The starting design is an antibody Fv that sits across two loops and a helix of a carboxyltransferase domain-containing protein from Burkholderiales.

Target sequence: MNAPAVPRLHALGDAALLCELPPPATLAAQQRIWALAREAGAWPDVQEVLPGMNNLTLLFDPQQVDAGELELRVL

Starting design: VH: QVQLQQSGAELARPGASVKLSCKASGYDLIRIEFQWLKQRPGQGLEWIGAILLYTGKTKFTQKFKDKATLTADKSSTTAYMQLSSLASEDSAVYYCARVDVTDREFLYWGQGTTLTVSS VL: QAVVTQESALTTSPGETVTLTCRSSTGAVTTKNYANWVQEKPDHLFTGLIGGTSNRLPGVPARFSGSLIGDKAALIITGAQTEDEAIYFCALRINKLWVFGGGTKLTVL

In silico complex, binder last:
């Protein structure tokens, strides 16, 4: 079985986490982004989910959750 | 079988320090946060604090910020709690529990460590 | 700070349905509080029952369920059994910290 590509994770300030898949931007990669967006949108700790091309941004309240916890959850 | 193993009972004098341990075993432990709790005789549970194994990030209830120090060793998957300046009110059974950050469920509990502070 | 309040004691009979509640001093309990229910049986035996408000943990009998009722978290035991006599703690996550209630002593007569 092939392991899926691991996203790169970047904290954007203290209230956002950017998740990027490695290039190229394929339909399969974009479908993974949309699936993760749907899943993360249901997480109580996440305020907003912003899917983009080959990436996903999670917005959260730093008083309720730490970026490090979300990073471990995405992985 | 045993998912969390705590260190043995401790006897200490007032003013001393003690270091308690909690070892996690099992599969894939990268997302675990160790929780520490105190139960005095005939009383309920008090949450002391937590440490996220892989980052070392700690959190504490305000009451325990100056009493407890939490550390963890990733290679042995063991968390430690040091209690300082011991007094009689620190006599209690101390529990560890572990929570996966994905679900935040208190599924696994240690057996408890009894601390007796006597003069 | 935050205080989590539970009934101090409840009595039920075998076969009856009993509901334990869990209230937060900071406001209504929601799924963002990740309500957990933990059972303590004699000689300090702690067992997780419910996490994430309503998720039954592995090995927990189906008669245990969790929900939100009004502004509170609830543990519902449908068809209580004599072995369910225990102390039940609620834990809520509030501002990244866990706060435990005082526990409810359930007696099954």
């Amino acid at each position: 079985m092939n392991a899926p590509a691991v996203p790169r994770l970047h904290a954007l300030g203290d209230a956002a986490l950017l998740c990027e898949l490695p290039p190229p931007a394929t339909l399969a990669a974009q479908q993974r982004i949309w699936a993760l967006a749907r899943e993360a949108g249901a997480w109580p700790d996440v305020q907003e989910v912003l899917p983009g091309m080959n990436n996903l941004t999670l917005l959260f309240d730093p008083q309720q959750v730490d970026a490090g916890e979300l990073e471990l959850r995405v992985l | 079988q045993v998912q969390l193993q705590q260190s043995g009972a401790e006897l200490a004098r007032p003013g001393a320090s003690v270091k308690l341990s909690c070892k996690a075993s099992g599969y894939d432990l990268i997302r675990i946060e160790f929780q520490w709790l105190k139960q005095r005789p005939g009383q309920g549970l008090e949450w002391i604090g937590a440490i996220l194994l892989y980052t070392g990030k700690t959190k504490f209830t305000q009451k325990f910020k100056d009493k407890a120090t939490l550390t963890a060793d990733k290679s042995s998957t063991t968390a430690y709690m040091q209690l300082s300046s011991l007094a009689s009110e620190d006599s209690a059974v101390y529990y560890c529990a572990r929570v996966d950050v994905t679900d935040r469920e208190f599924l696994y509990w240690g057996q408890g460590t009894t601390l007796t502070v006597s003069s | 700070q935050a205080v989590v309040t539970q009934e101090s004691a409840l009595t039920t009979s075998p076969g009856e349905t009993v509901t334990l509640t869990c209230r937060s001093s900071t406001g209504a309990v929601t799924t963002k509080n990740y309500a957990n229910w933990v059972q303590e049986k004699p000689d300090h035996l702690f067992t997780g029952l419910i996490g994430g408000t309503s998720n039954r943990l592995p090995g927990v009998p189906a008669r245990f369920s969790g929900s939100l009722i009004g502004d509170k978290a609830a543990l519902i035991i449908t068809g209580a059994q004599t072995e369910d006599e225990a102390i039940y703690f609620c834990a809520l996550r509030i501002n990244k910290l866990w706060v435990f209630g005082g526990g409810t002593k359930l007696t099954v007569l």

Binder residues carry the prefix H: (heavy) or L: (light), target residues carry none, and numbering is sequential along each chain. H:Arg31 and H:Leu52 rest against the helix at Leu72, while H:Lys59, H:Arg104, L:Arg93 and L:Lys96 form salt bridges across the acidic group of Asp45, Asp66 and Glu69. The light chain also covers Pro44 and the loop around Gln64. These structures and the binding effects below, however plausible, are computed rather than measured.

Each variant is made from the working design, the best so far, and its mutations are kept only if predicted binding improves.

## Variant 1

H:Val99→Thr, L:Thr31→Ala and L:Asn95→Lys are evaluated together, and the result is a tighter predicted binder than the starting design. L:Lys95 gives up a hydrogen bond to Gln64, L:Ala31 still meets Pro44, and H:99 has no lasting contact in either form. The benefit may be indirect, since H:Lys57 now pairs with Asp66 and H:Val101 reaches Arg73. This becomes the working design.

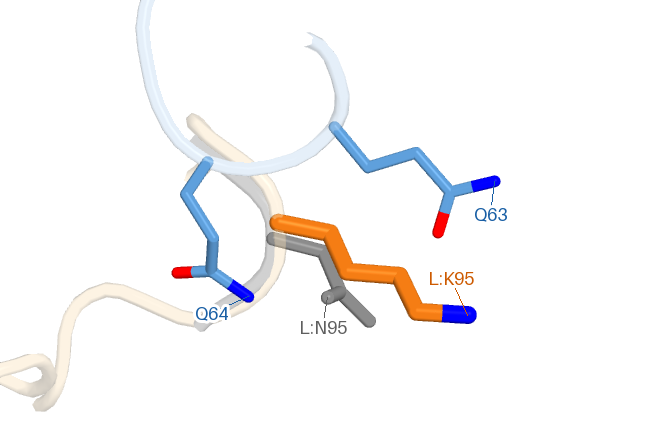
L:Asn95→Lys beside Gln63 and Gln64, with the old side chain gray, the new one orange and target residues blue. Dashes in these pictures mark polar contacts in a single prediction; the text follows the consensus of the predictions, so the two can differ.

## Variant 2

The H:Leu52→Ile, L:Arg93→Tyr variant is predicted to bind better. H:52 shifts from Leu72 to Glu69, while L:Tyr93 surrenders the arginine's salt bridge to Glu69 and its bond to the Gln64 backbone. New contacts elsewhere may compensate: H:Ile30 meets Leu75, and H:Arg31 bonds to the Arg73 backbone. Both mutations are carried forward.

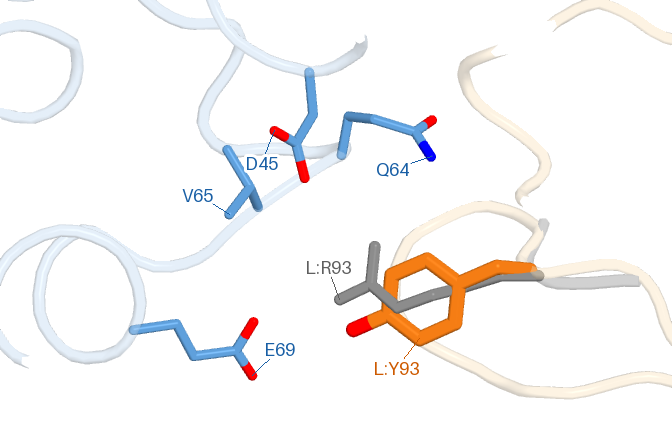
L:Arg93→Tyr with Asp45, Gln64, Val65 and Glu69.

## Variant 3

With H:Arg31→Ile, H:Thr55→Leu and L:Ala31→Arg in place, predicted binding falls sharply. H:Ile31 still touches Leu72, but its nonpolar side chain cannot replace arginine's hydrogen bonds to the Leu72 and Arg73 backbone. That loss plausibly outweighs the added packing of H:Leu55 against Gly68. L:Arg31 simply keeps the Pro44 contact.

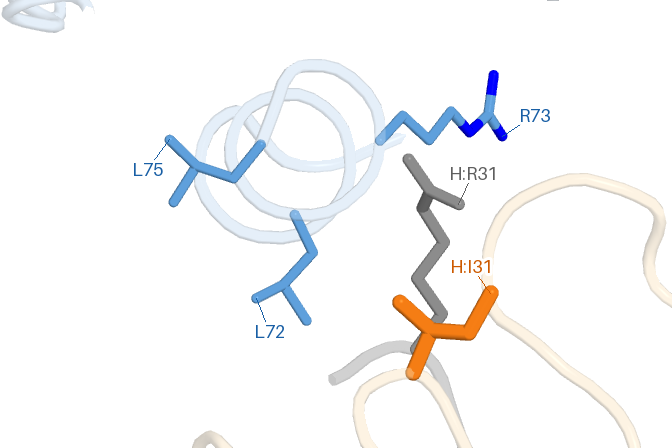
H:Arg31→Ile with Leu72, Arg73 and Leu75.

## Variant 4

The H:Asp28→Val, H:Leu29→Ser, H:Leu53→Pro variant is expected to bind more tightly than the working design. None of these positions steadily touches the target before or after, so direct contacts do not explain the gain. The loops may settle differently, as H:Val101 regains Glu69, L:Tyr34 bonds to Arg73 and the L:Tyr93 backbone bonds to Gln64. All three mutations join the working design.

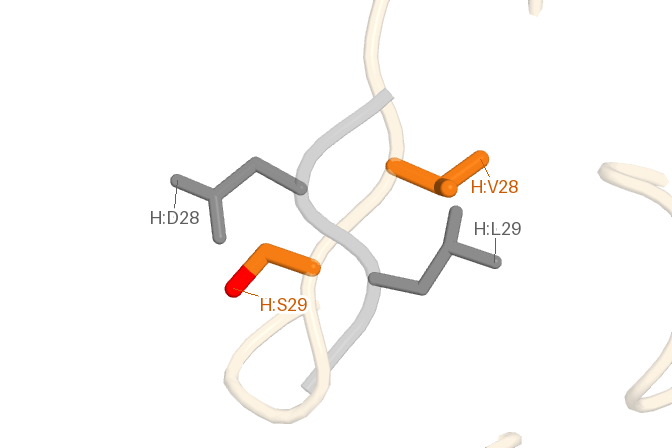
H:Asp28→Val and H:Leu29→Ser, with no target residue near enough to draw.

## Variant 5

The combination of H:Arg104→Tyr, H:Leu107→Glu and L:Lys95→Asn gives a much looser predicted binder. H:Arg104 bridges both Asp45 and Glu69, whereas neutral tyrosine offers only a hydrogen bond to Glu69. Lost charge pairing is the likeliest cause, because L:Asn95 retains the backbone bond to Gln64 and H:107 stays out of contact.

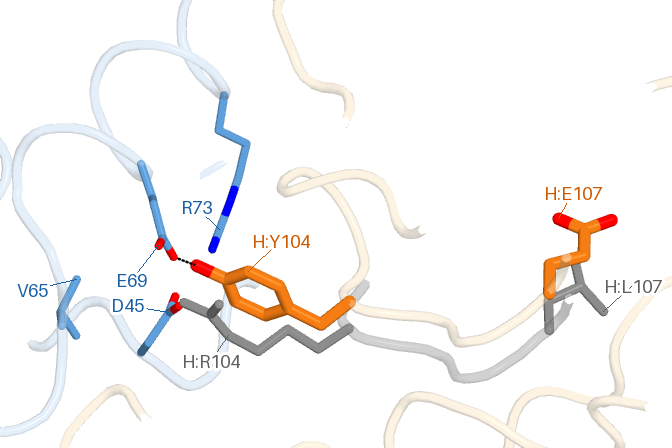
H:Arg104→Tyr and H:Leu107→Glu with Asp45, Glu69 and Arg73.

## Variant 6

The H:Arg31→Glu, H:Lys59→Arg variant is computed to bind far worse. Glutamate stays against Leu72 but cannot donate a hydrogen bond to its backbone. H:Arg59, although still positive, loses the salt bridge to Glu69, suggesting that side-chain shape matters alongside charge. Either change could be responsible.

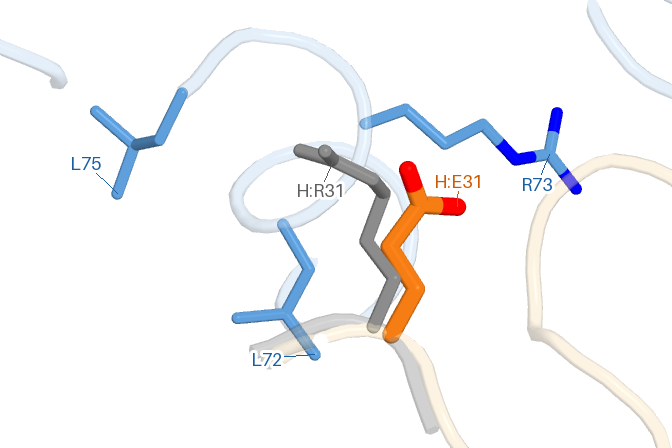
H:Arg31→Glu with Leu72, Arg73 and Leu75.

## Variant 7

With H:Lys59→His, H:Val101→His and H:Arg104→Tyr in place, modelled binding drops steeply. H:His59 only grazes Glu69, and H:Tyr104 trades salt bridges to Asp45 and Glu69 for a hydrogen bond to the latter. H:His101 adds Leu72 packing and a bond to the Glu69 backbone, apparently too little to offset the missing charges.

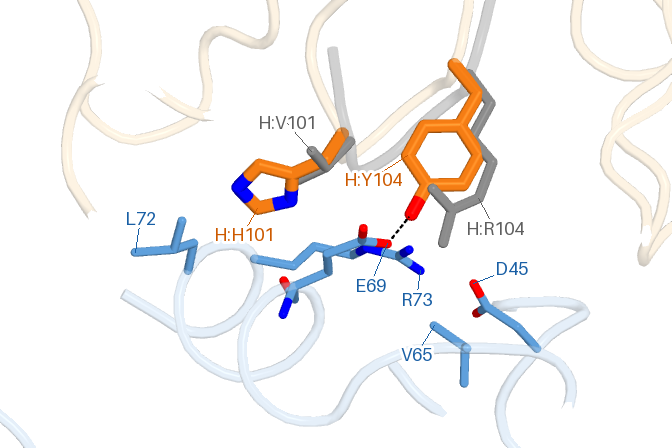
H:Val101→His and H:Arg104→Tyr with Asp45, Glu69, Leu72 and Arg73.

## Variant 8

The H:Ile52→Arg, H:Lys59→Arg, L:Lys96→Gly variant is expected to bind far less tightly than the working design. L:Lys96 lies along the loop from Gln63 to Asp66 and bonds to the Pro62 backbone; glycine offers just a main-chain bond with Gln63. H:Arg52 loses close packing against Glu69 and Leu72, and H:Arg59 again fails to pair with Glu69, so the cost may be shared.

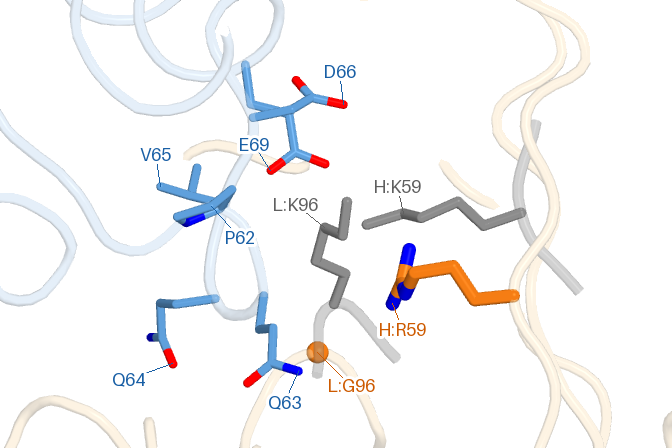
L:Lys96→Gly and H:Lys59→Arg with Pro62 through Asp66 and Glu69.

## Variant 9

H:Thr55→Ser, H:Val101→Thr and L:Tyr93→Trp together yield a much weaker predicted binder. The smaller H:Ser55 leaves Leu72, and the more polar H:Thr101 keeps its backbone bond to Arg73 but no longer rests against Glu69. Since L:Trp93 still bonds with Gln64, thinner packing along the helix is a reasonable explanation.

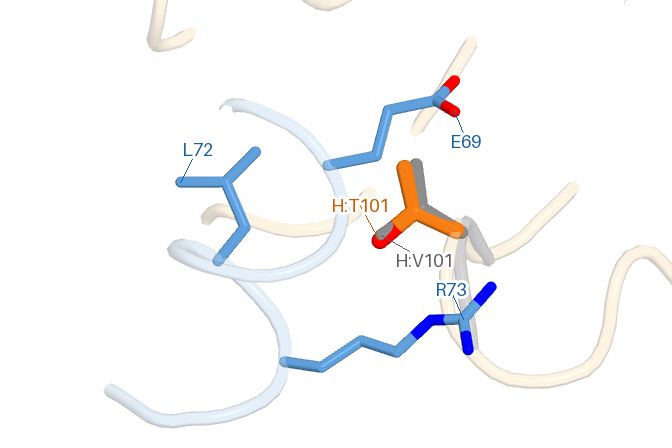
H:Val101→Thr with Glu69, Leu72 and Arg73.

## Variant 10

The H:Val101→Leu, L:Lys96→Tyr variant is predicted to bind far worse. H:Leu101 gains Leu72, while the backbone bond to Arg73 passes to H:Thr102. L:Tyr96 loses both the Pro62 bond and the Val65 contact, suggesting that a rigid ring follows this loop less well than a flexible lysine.

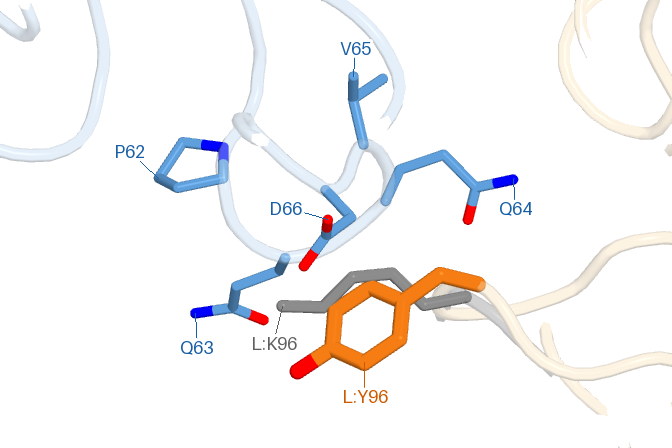
L:Lys96→Tyr with Pro62 through Asp66.

## Variant 11

With H:Arg31→Lys and H:Val101→Gly in place, computed binding falls greatly. H:Lys31 bonds to the backbone of Leu75 instead of Leu72. Glycine loses valine's Glu69 packing and backbone bond to Arg73, and may also loosen the loop. A new salt bridge from H:Asp103 to Arg73 appears insufficient to compensate.

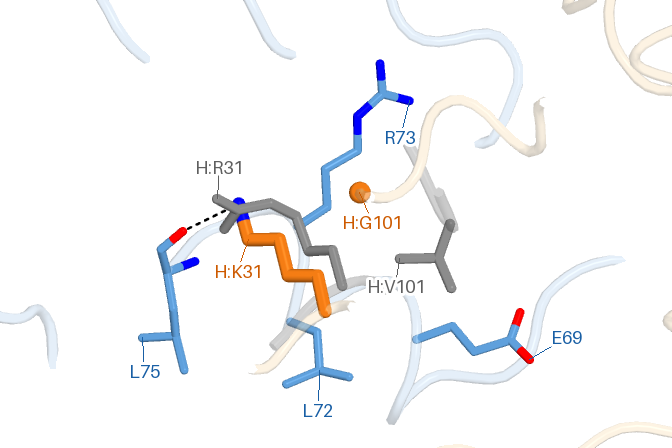
H:Arg31→Lys and H:Val101→Gly with Glu69, Leu72, Arg73 and Leu75.

## Variant 12

The H:Arg31→Lys, H:Val101→Leu, L:Lys32→Leu variant is expected to bind much less tightly than the working design. Hydrogen bonding from H:31 moves from the Leu72 backbone to that of Arg73 and Leu75. H:Leu101 gains Leu72 but loses its Arg73 bond, and L:Leu32 leans on Pro44 rather than Gln64. The contacts are mostly rearranged and do not readily explain so large a decline.

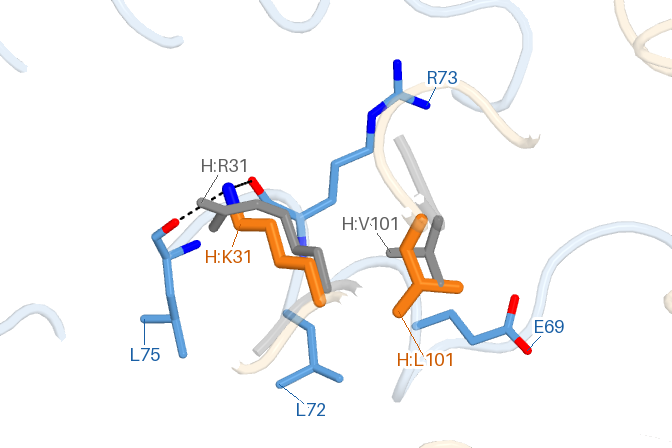
H:Arg31→Lys and H:Val101→Leu with Glu69, Leu72, Arg73 and Leu75.

## Variant 13

H:Arg31→Trp, L:Tyr93→His and L:Lys95→Met are evaluated together, giving a far looser predicted binder. Tryptophan preserves both the packing and the hydrogen bond at Leu72, though not arginine's charge. The damage may lie partly in the light chain, where L:93, L:95 and the unmutated L:Lys32 all lose their backbone bonds to Gln64.

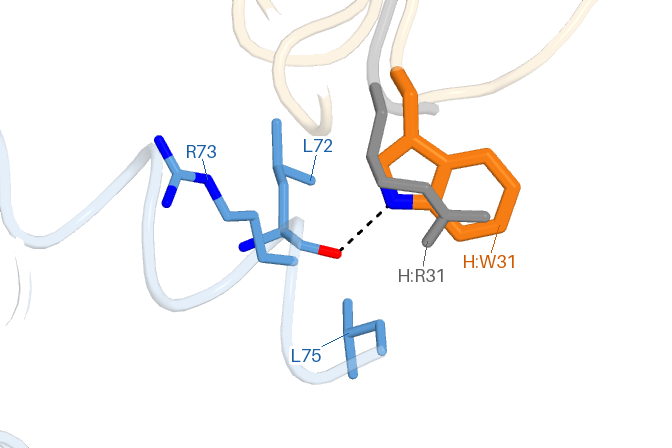
H:Arg31→Trp with Leu72, Arg73 and Leu75.

## Variant 14

The L:Asn33→Tyr, L:Tyr34→Leu, L:Lys95→Leu variant is modelled as binding worse. L:Leu34 keeps Pro44 but, lacking a hydroxyl, loses the bonds to Asp45 and Arg73, and H:Arg104 also parts from Asp45. These polar losses seem to outweigh the new packing of L:Tyr33 against Gln64 and L:Leu95 against Gln63.

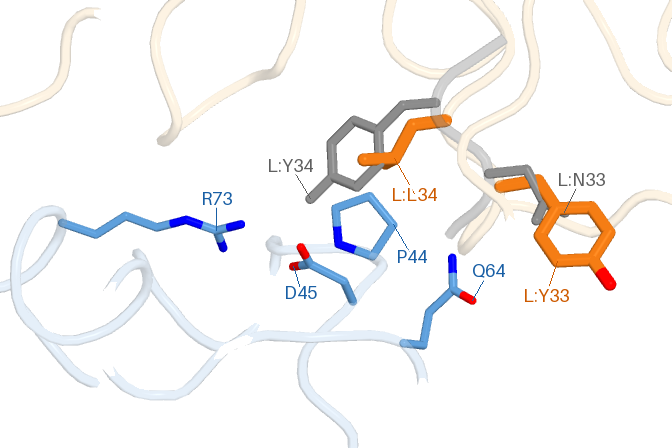
L:Tyr34→Leu and L:Asn33→Tyr with Pro44, Asp45, Gln64 and Arg73.

## Variant 15

With H:Arg104→Tyr, L:Tyr93→Leu and L:Ile94→Val in place, predicted binding falls. The salt bridges from H:104 disappear again, and both light-chain positions lose touch with Gln64. This time H:Tyr104 bonds to Arg73 as well as Glu69, which may be why the decline is milder than in the earlier variants carrying it.

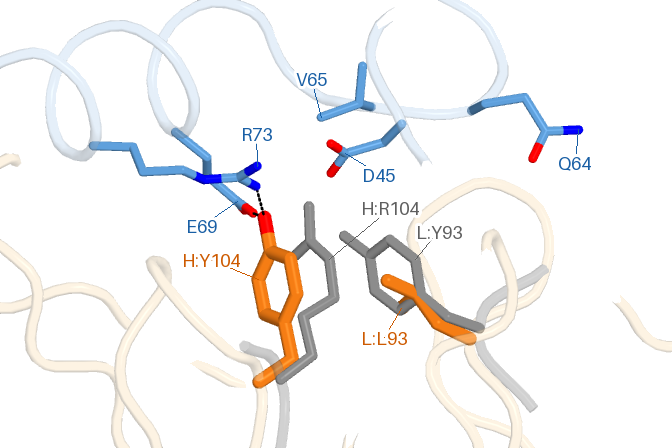
H:Arg104→Tyr and L:Tyr93→Leu with Asp45, Gln64, Glu69 and Arg73.

## Variant 16

The H:Val101→Leu, L:Tyr93→Asn variant is expected to bind less tightly than the working design. Leucine keeps valine's contacts and adds Leu72, but H:Ile52 and H:Thr55 lose that residue, perhaps displaced by the extra bulk. The backbone bonds from L:93 and L:Lys32 to Gln64 also vanish, so either mutation may contribute.

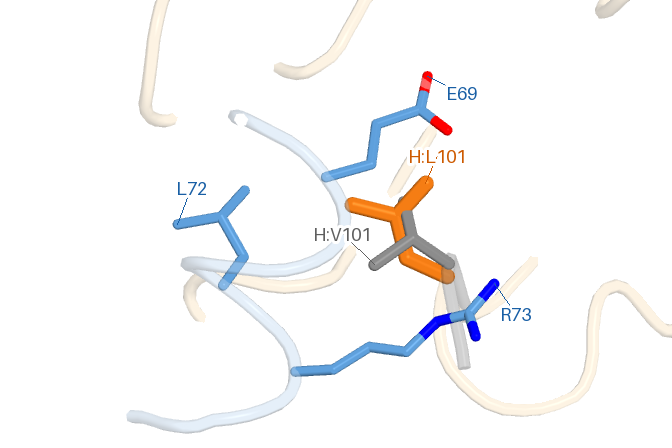
H:Val101→Leu with Glu69, Leu72 and Arg73.

## What the target asks of a binder

Variant 4 is the best design overall and is predicted to bind far better than the start. It accumulates the mutations of variants 1, 2 and 4.

Final design: VH: QVQLQQSGAELARPGASVKLSCKASGYVSIRIEFQWLKQRPGQGLEWIGAIIPYTGKTKFTQKFKDKATLTADKSSTTAYMQLSSLASEDSAVYYCARTDVTDREFLYWGQGTTLTVSS VL: QAVVTQESALTTSPGETVTLTCRSSTGAVTAKNYANWVQEKPDHLFTGLIGGTSNRLPGVPARFSGSLIGDKAALIITGAQTEDEAIYFCALYIKKLWVFGGGTKLTVL

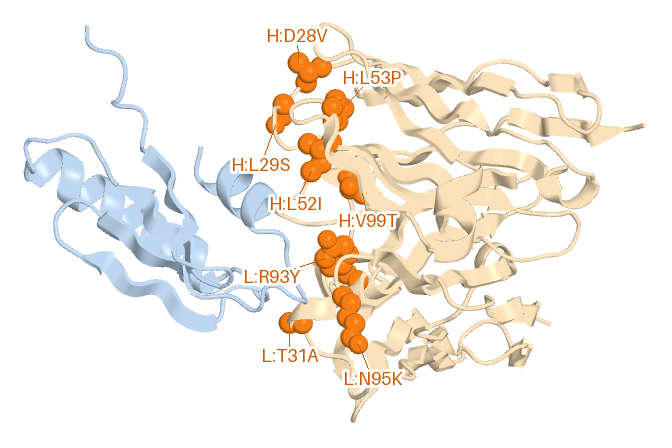
The final complex, with the target pale blue, the binder pale orange and side chains that differ from the start as orange spheres.

The predictions favor well-placed positive charges facing the acidic residues: H:Arg104 between Asp45 and Glu69, H:Lys59 at Glu69 and H:Lys57 at Asp66. Not every salt bridge is needed, as the one from L:Arg93 is lost in an improved variant. Along the helix, they favor compact, branched side chains at H:52, H:55 and H:101, with H:Arg31 both packing against Leu72 and bonding to its backbone. On the loops, they favor the ring and hydroxyl of L:Tyr34 at Pro44 and Asp45, a long lysine at L:96, and backbone bonds from L:32, L:93 and L:95 to Gln64.

They disfavor variants that neutralize H:104, replace H:Arg31, L:Tyr34 or L:Lys96, or alter the size or polarity of H:Val101. Even exchanges between lysine and arginine at H:31 and H:59 accompany large predicted losses. Because every variant combines mutations, these preferences remain inferences, but the predicted gains all come from leaving this core intact while changing the residues around it.